# Tuning a minibinder against a DUF4347 domain-containing protein

The starting design was a helical minibinder of 92 residues, set against strands and loops of a DUF4347 domain-containing protein from Crocinitomicaceae. Every structure and outcome here was predicted, and none was measured.

Target sequence: MKIEIIYVIEDNKFGKAITEWAEDKRIQVVPTNQKKDDLSELVDGVVLFHENHNFSKDDNEMQEEMSSSNIAVHKVDINGTLAATNSNFNMWLDRNRPQSLLILGDDEVAKNGNLESFLKGIEN

Starting binder sequence: PSRDEIRQRLLKGQMSDAEAMRTFATLLEQLEAKRAASGKPDEWMDYIIASSRPALTRALEDSAKRGGLTFASKQQRRAVFRLMMRLLAQLD

Predicted starting complex, target first:
Amino acid sequence: MKIEIIYVIEDNKFGKAITEWAEDKRIQVVPTNQKKDDLSELVDGVVLFHENHNFSKDDNEMQEEMSSSNIAVHKVDINGTLAATNSNFNMWLDRNRPQSLLILGDDEVAKNGNLESFLKGIEN
Amino acid sequence: PSRDEIRQRLLKGQMSDAEAMRTFATLLEQLEAKRAASGKPDEWMDYIIASSRPALTRALEDSAKRGGLTFASKQQRRAVFRLMMRLLAQLD
């Protein structure tokens, strides 16, 4: 099983970066409204990107809601060691086999030069 | 309902099991018809159709055992909702 759909927050630079990465990967990307939408019936997992454990309040609340619904959550520190963070994420994918993911991150992660390198290491 | 209305109901968690099964069947028939009319190779559309038809058949068979149009599990419902989102994208 592999990722088939990724949900991102609409009008969000991070979501745009995920969308650009997903081009030509047979992954559909769906923009969503963080305040109005209820993705608990649509997603198998949540991935939360952050810098040095700095989470937006909205993203943290979202991942807590999903975790309370027994949806798997994985956190990626984009400033972590690239090999280790890629390995941990790829192991999480192998263990959880999600097909529909909500992927969260803020503008600072979107601007971080490590993001592109991390995304290239995703083994889908 | 329009495809945009269907998409919004999915995103807002407002689709019942019975509505989902009927809508899934309708969307799949529409995509199969679009594919048949195309005349061009489309591996992506073929993949989505090939994934969707068995899932619909399985959901209907499981629901018949239960005496109605209900999904056998949350996992089955999520799989169908995922496929409906894919069908909607291909029909746009």

The binder's helix 4 supplied most of the interface. Its R82 and R86 formed salt bridges with target E4, and R77 formed another with target E41. Its F81 lay against target E41 and L42, M85 against target V30, and A89 against target Q28.

From helix 3, binder E43 and W44 met target R26, while Y47 hydrogen-bonded to target E4. From helix 1, binder L11 rested on target Y7 and shared a backbone hydrogen bond with target D38.

Each variant was built from, and compared with, the best design so far, called the baseline. Substitutions always refer to the binder.

## R78K and R86D

By the model, R78K with R86D was far less likely to bind. Binder R78 had only grazed the target loop around V43, whereas R86 had paired with target E4. The variant could not be placed reliably, but aspartate would plausibly turn that attraction into repulsion.

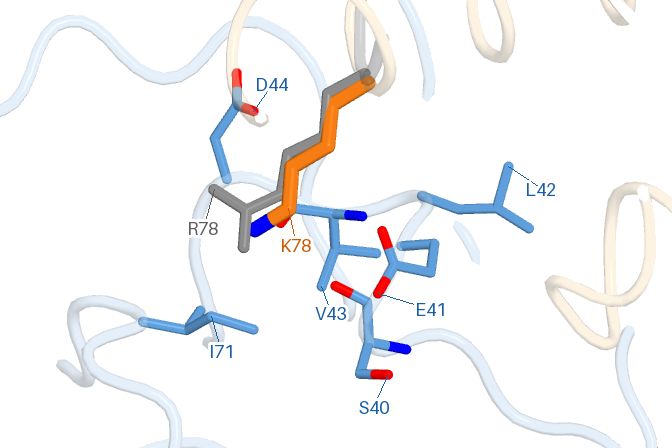
R78K, laid onto the earlier pose near target E41, V43 and D44, with the old side chain gray, the new one orange and target residues blue. Dashes in these pictures mark polar contacts in a single prediction; only those that persist from model to model count as bonds in the text.

## R78F and F81Y

Combining R78F and F81Y sharply lowered the predicted likelihood of binding, and no dependable pose emerged. Both positions had faced the target loop around E41. An extra ring may have crowded it, or the tyrosine hydroxyl may have been poorly accommodated near target L42.

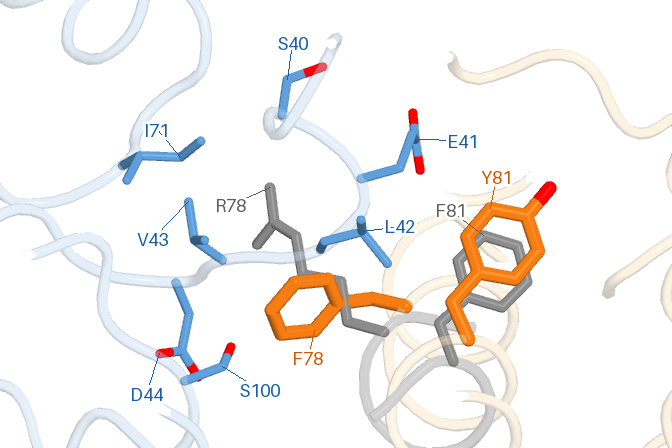
R78F and F81Y beside target S40 through D44.

## L11F, R86E and A89T

The model rated the variant with L11F, R86E and A89T far less likely to bind, leaving its placement uncertain. The side chains that had met target Y7 and Q28 grew larger, and an acid again replaced an arginine facing target E4. Repulsion was a reasonable suspect, though bulk could also have contributed.

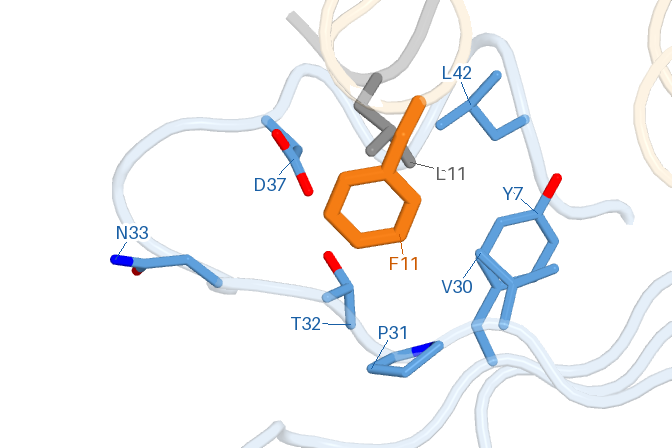
L11F among target Y7, V30, D37 and L42.

## R78K and R82K

With R78K and R82K, the design became more likely to bind in the model. Binder K78 settled against target E41 and V43 and hydrogen-bonded to the latter's backbone. Binder K82 formed its salt bridge with target D44 instead of E4, keeping the hydrogen bond to target Q99. Lysine's smaller charged tip may have suited this acidic loop. Both substitutions entered the baseline.

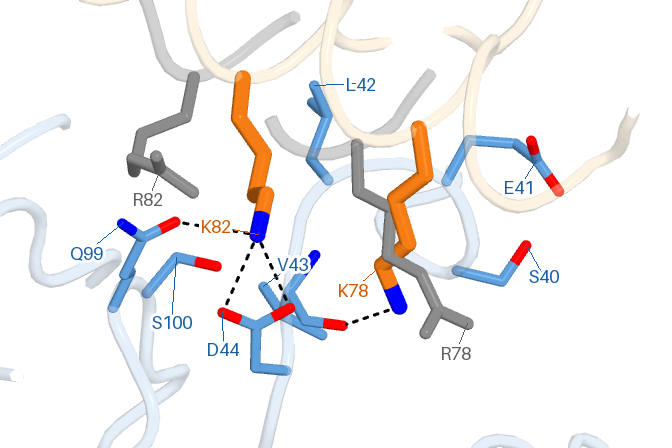
R78K and R82K with target E41, V43, D44 and Q99.

## F81Y, K82Y and M85L

F81Y, K82Y and M85L together left the design less likely to bind, by the model. The binder adopted a different pose, with its Y82 against target V30, T32, D37 and L42 and the salt bridge to target D44 gone. Neither binder Y81 nor L85 held a steady contact, so the new packing apparently did not repay what was lost.

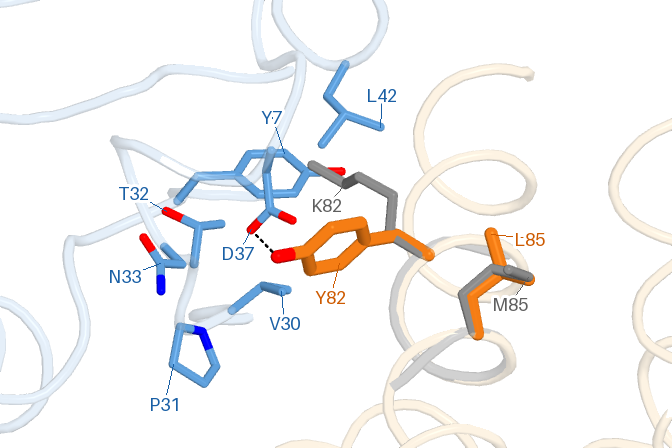
K82Y and M85L near target V30, T32, D37 and L42, with the old binder laid onto the new pose.

## L11H and R86T

Binding was predicted to be much less likely after L11H and R86T. Binder H11 kept the backbone bond to target D38 and gained a hydrogen bond to target D37, but left target Y7. Binder T86 lost the salt bridge to target E4 and scarcely reached target I5 and Q28. Threonine probably offered too little surface to make up for the missing charge.

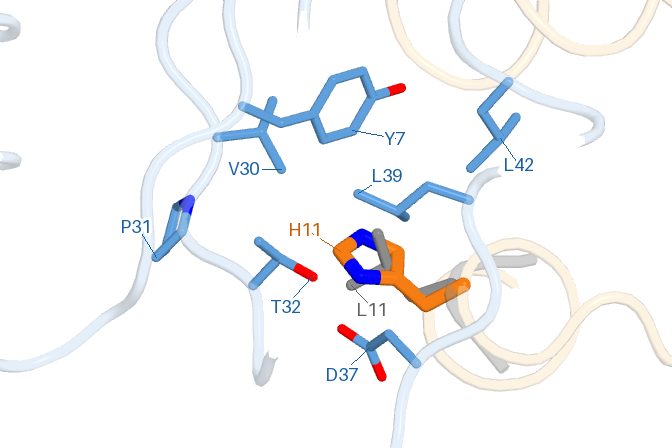
L11H near target Y7, T32 and D37.

## Y47F and R77M

The pair Y47F and R77M made binding far less likely, according to the model. Phenylalanine lacked the hydroxyl needed to bond with target E4, and methionine lacked the charge to pair with target E41. Losing partners for both acids was a plausible cause, though there was no trustworthy pose to confirm it.

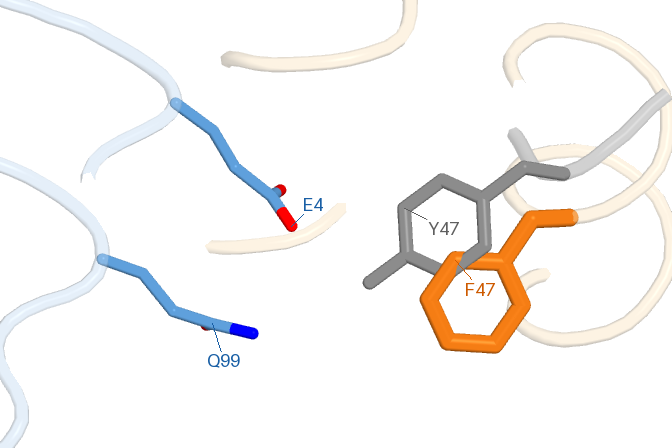
Y47F laid onto the earlier pose, beside target E4 and Q99.

## K82R and L87S

The model judged K82R with L87S more likely to bind. Back as arginine, binder residue 82 exchanged target D44 for a salt bridge with target E4 and again lay along target I5 and Q99, perhaps helped by its longer reach. Binder residue 87 made no lasting target contact in either form, so the contacts did not reveal its share. Both were kept, and the baseline now differed from the start by R78K and L87S.

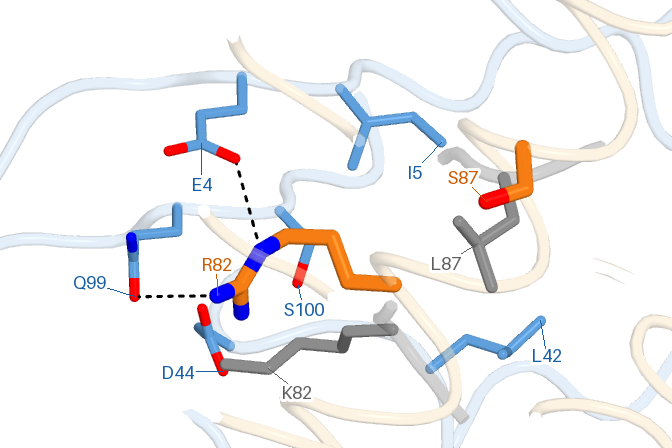
K82R and L87S, with target E4, I5, D44 and Q99.

## L11V, K12L and F81I

L11V, K12L and F81I reduced the computed likelihood of binding. Binder V11 touched target L42 but lost the links to target Y7 and D38, while binder L12 reached target Q34. Binder I81 retained only target L42, and binder K74 replaced R77 as the partner of target E41. The smaller, branched side chains at 11 and 81 probably filled their sites less well.

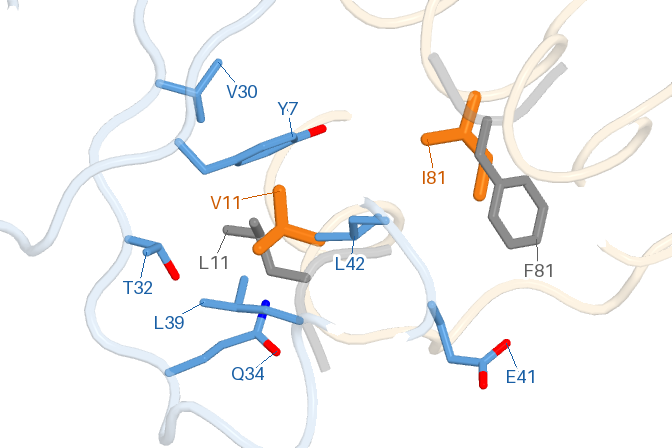
L11V and F81I with target Y7, E41 and L42.

## K12R and W44R

Carrying K12R and W44R, the binder was less likely to bind by the model. Its R12 came close to target K36, another positive charge. Its R44 hydrogen-bonded to the backbone of target R26, but the tryptophan packing and binder E43's salt bridge to that residue both disappeared. Arginine near these basic target residues may have been unfavorable in this setting.

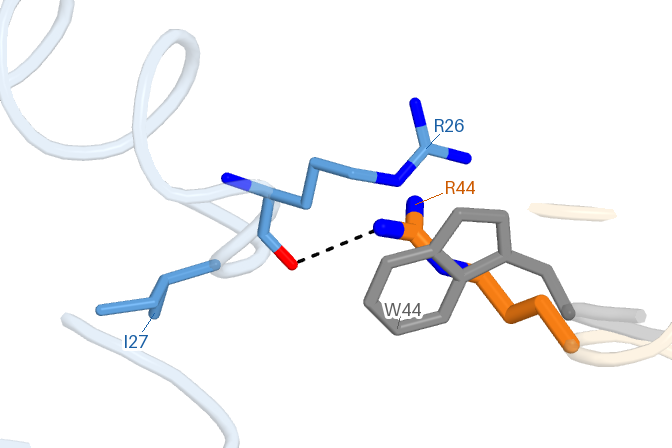
W44R next to target R26 and I27.

## K78R, R86W and A89R

The predicted chance of binding fell steeply with K78R, R86W and A89R, and the variant found no convincing pose. It gave up the lysine bonded to the backbone of target V43 and a salt bridge to target E4. Two bulky side chains near target Q28 may also have been hard to fit.

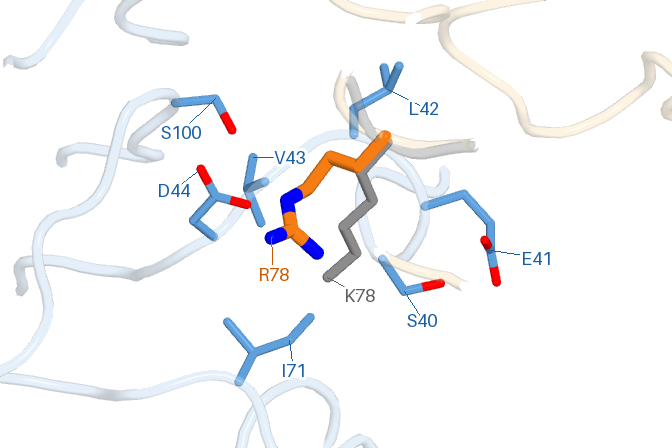
K78R laid onto the earlier pose, by target E41, V43 and D44.

## L10F and R86F

In the model, L10F plus R86F proved much less likely to bind. Binder L10 had only brushed target D38 and L42, while binder R86 had paired with target E4. Without a reliable structure, the lost salt bridge could not be separated from possible crowding by either ring.

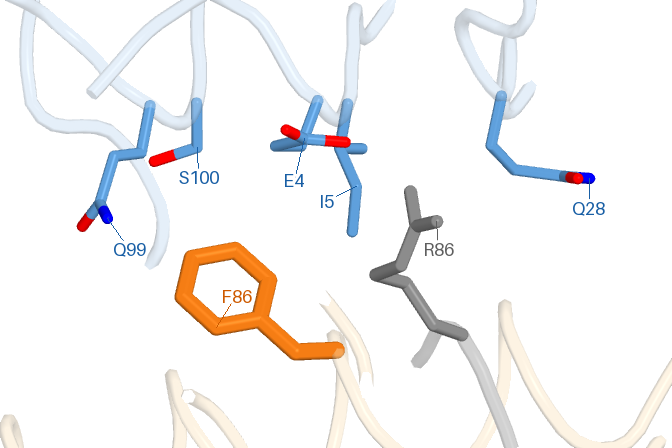
R86F near target E4, I5 and Q28.

## G13N, W44R and M85F

G13N, W44R and M85F gave a variant predicted to be far less likely to bind. Binder N13 gained a hydrogen bond to target D38, and binder F85 spread across target I5, Y7 and V30. However, binder R44 hardly met target R26, and the binder's L11, Y47 and F81 lost contacts with target Y7, E4 and E41, respectively. The larger ring may have gained its packing at its neighbors' expense.

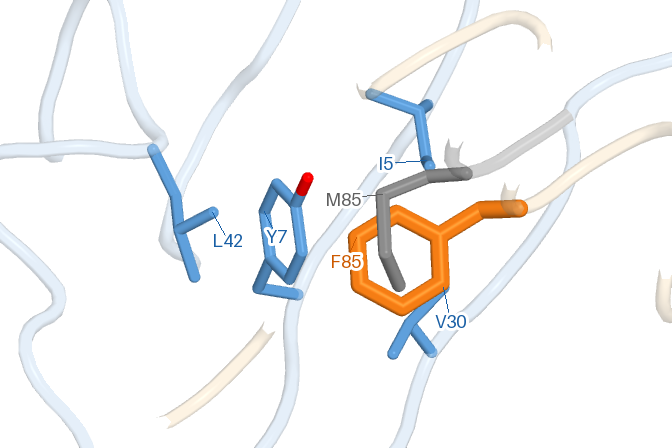
M85F among target I5, Y7, V30 and L42.

## E43L, M85Q and R86Q

After E43L, M85Q and R86Q, the model found binding far less likely and could not position the binder with confidence. The substitutions removed charges that had paired with target R26 and E4. They also put a polar amide where methionine had covered target V30, probably a poor match for that nonpolar surface.

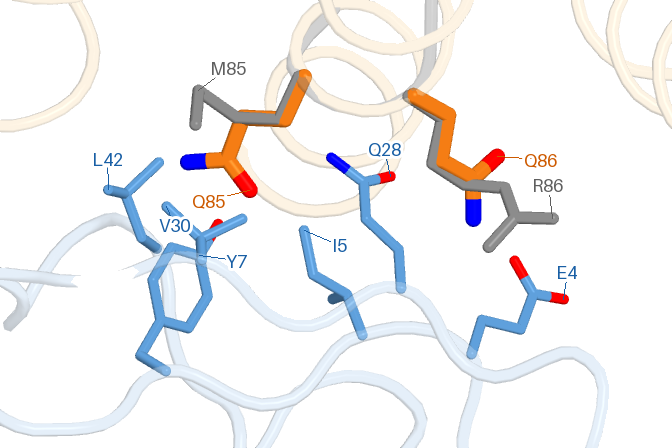
R86Q and M85Q laid onto the earlier pose, near target E4, I5, Q28 and V30.

## E43D, R77K and R86L

E43D, R77K and R86L raised the predicted likelihood of binding. Binder D43 and K77 preserved the salt bridges to target R26 and E41, with the lysine adding packing. Binder L86 gave up target E4 and nestled against target I5 and Q28. Binder W44 and Y47 closed onto target E4, while binder M85 gained target I5 and lost its hydrogen bond to target Q28.

Position 86 therefore did not require a charge. Leucine may have suited the nonpolar surface there while binder R82 still paired with target E4, although no variant isolated its effect. All three substitutions joined the baseline.

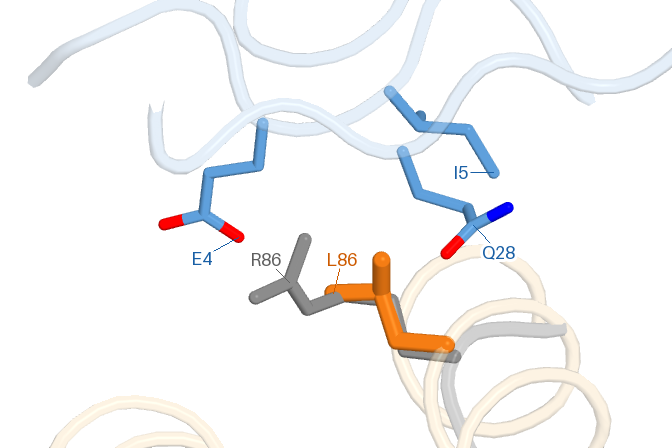
R86L beside target E4, I5 and Q28.

## L10V and L11D

By the model, L10V and L11D left the design far less likely to bind. Binder V10 made no consistent contact, and binder D11 lay on target V30, having lost target Y7, D37 and D38. Contacts along helix 4 shifted too. Aspartate was probably ill suited to a nonpolar patch bordered by acids.

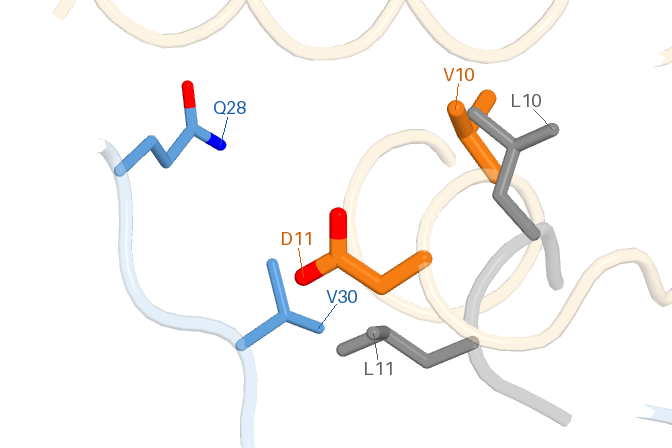
L11D and L10V with target Q28 and V30, the old binder laid onto the new pose.

## K12R and W44R on the updated baseline

This time, K12R and W44R left the modelled likelihood of binding about unchanged. Binder R12 again approached target K36. Binder R44 lacked tryptophan's contact with target E4, but now lay against target R26 as well as bonding to its backbone, and binder D43 kept its salt bridge. Those retained contacts may explain why the same pair was tolerated in a different background. Neither substitution was carried forward.

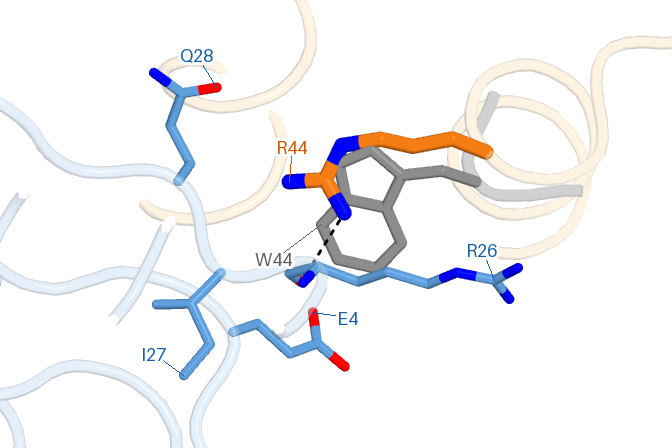
W44R with target E4, R26 and Q28.

## L11Y, Y47E and R82H

The variant with L11Y, Y47E and R82H was computed to be less likely to bind. Binder Y11 traded target Y7 for V30, and binder E47 turned from target E4 to a salt bridge with target R26. Binder H82 offered target E4 a hydrogen bond in place of a salt bridge. Poorer pairing of that acid, along with packing lost on helix 4, probably outweighed the gains.

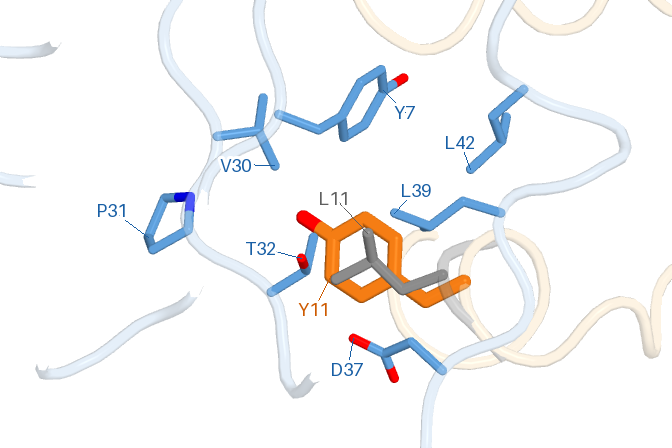
L11Y near target Y7, V30 and D37.

## The resulting design

The best design carried E43D, R77K, R78K, R86L and L87S. By the model, it was far more likely to bind than the start, and its interface was predicted with confidence.

Final binder sequence: PSRDEIRQRLLKGQMSDAEAMRTFATLLEQLEAKRAASGKPDDWMDYIIASSRPALTRALEDSAKRGGLTFASKQQKKAVFRLMMLSLAQLD

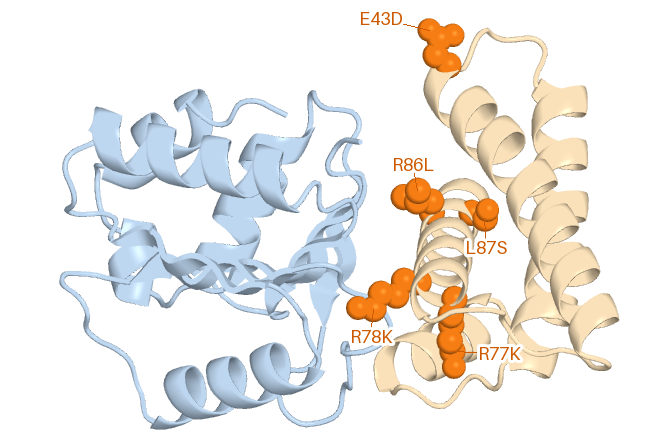
The whole final complex, with the target pale blue, the binder pale orange and side chains that differ from the start as orange spheres.

## What this target wants from a binder

The predictions favored a helix 4 with nonpolar side chains bordered by positive charges. Binder F81, M85 and L86 covered target L42, V30 and I5, with the small A89 against target Q28. Lysines at binder 77 and 78 served the target loop at E41 and V43, and arginine at binder 82 engaged target E4 and Q99.

On the flanks, they favored leucine at binder 11 against target Y7, tyrosine at binder 47 for target E4, and an acid at binder 43 for target R26. Tryptophan suited binder 44, with arginine tolerated in only one background.

They disfavored variants with acidic, neutral polar or aromatic residues at binder 86, replacements for binder L11, Y47, F81 or M85, or loss of the positive charges at binder 77, 78 or 82. Because substitutions always came in groups, these preferences were inferred from patterns across variants. Added contacts tended not to help the predictions when established ones were lost across the interface.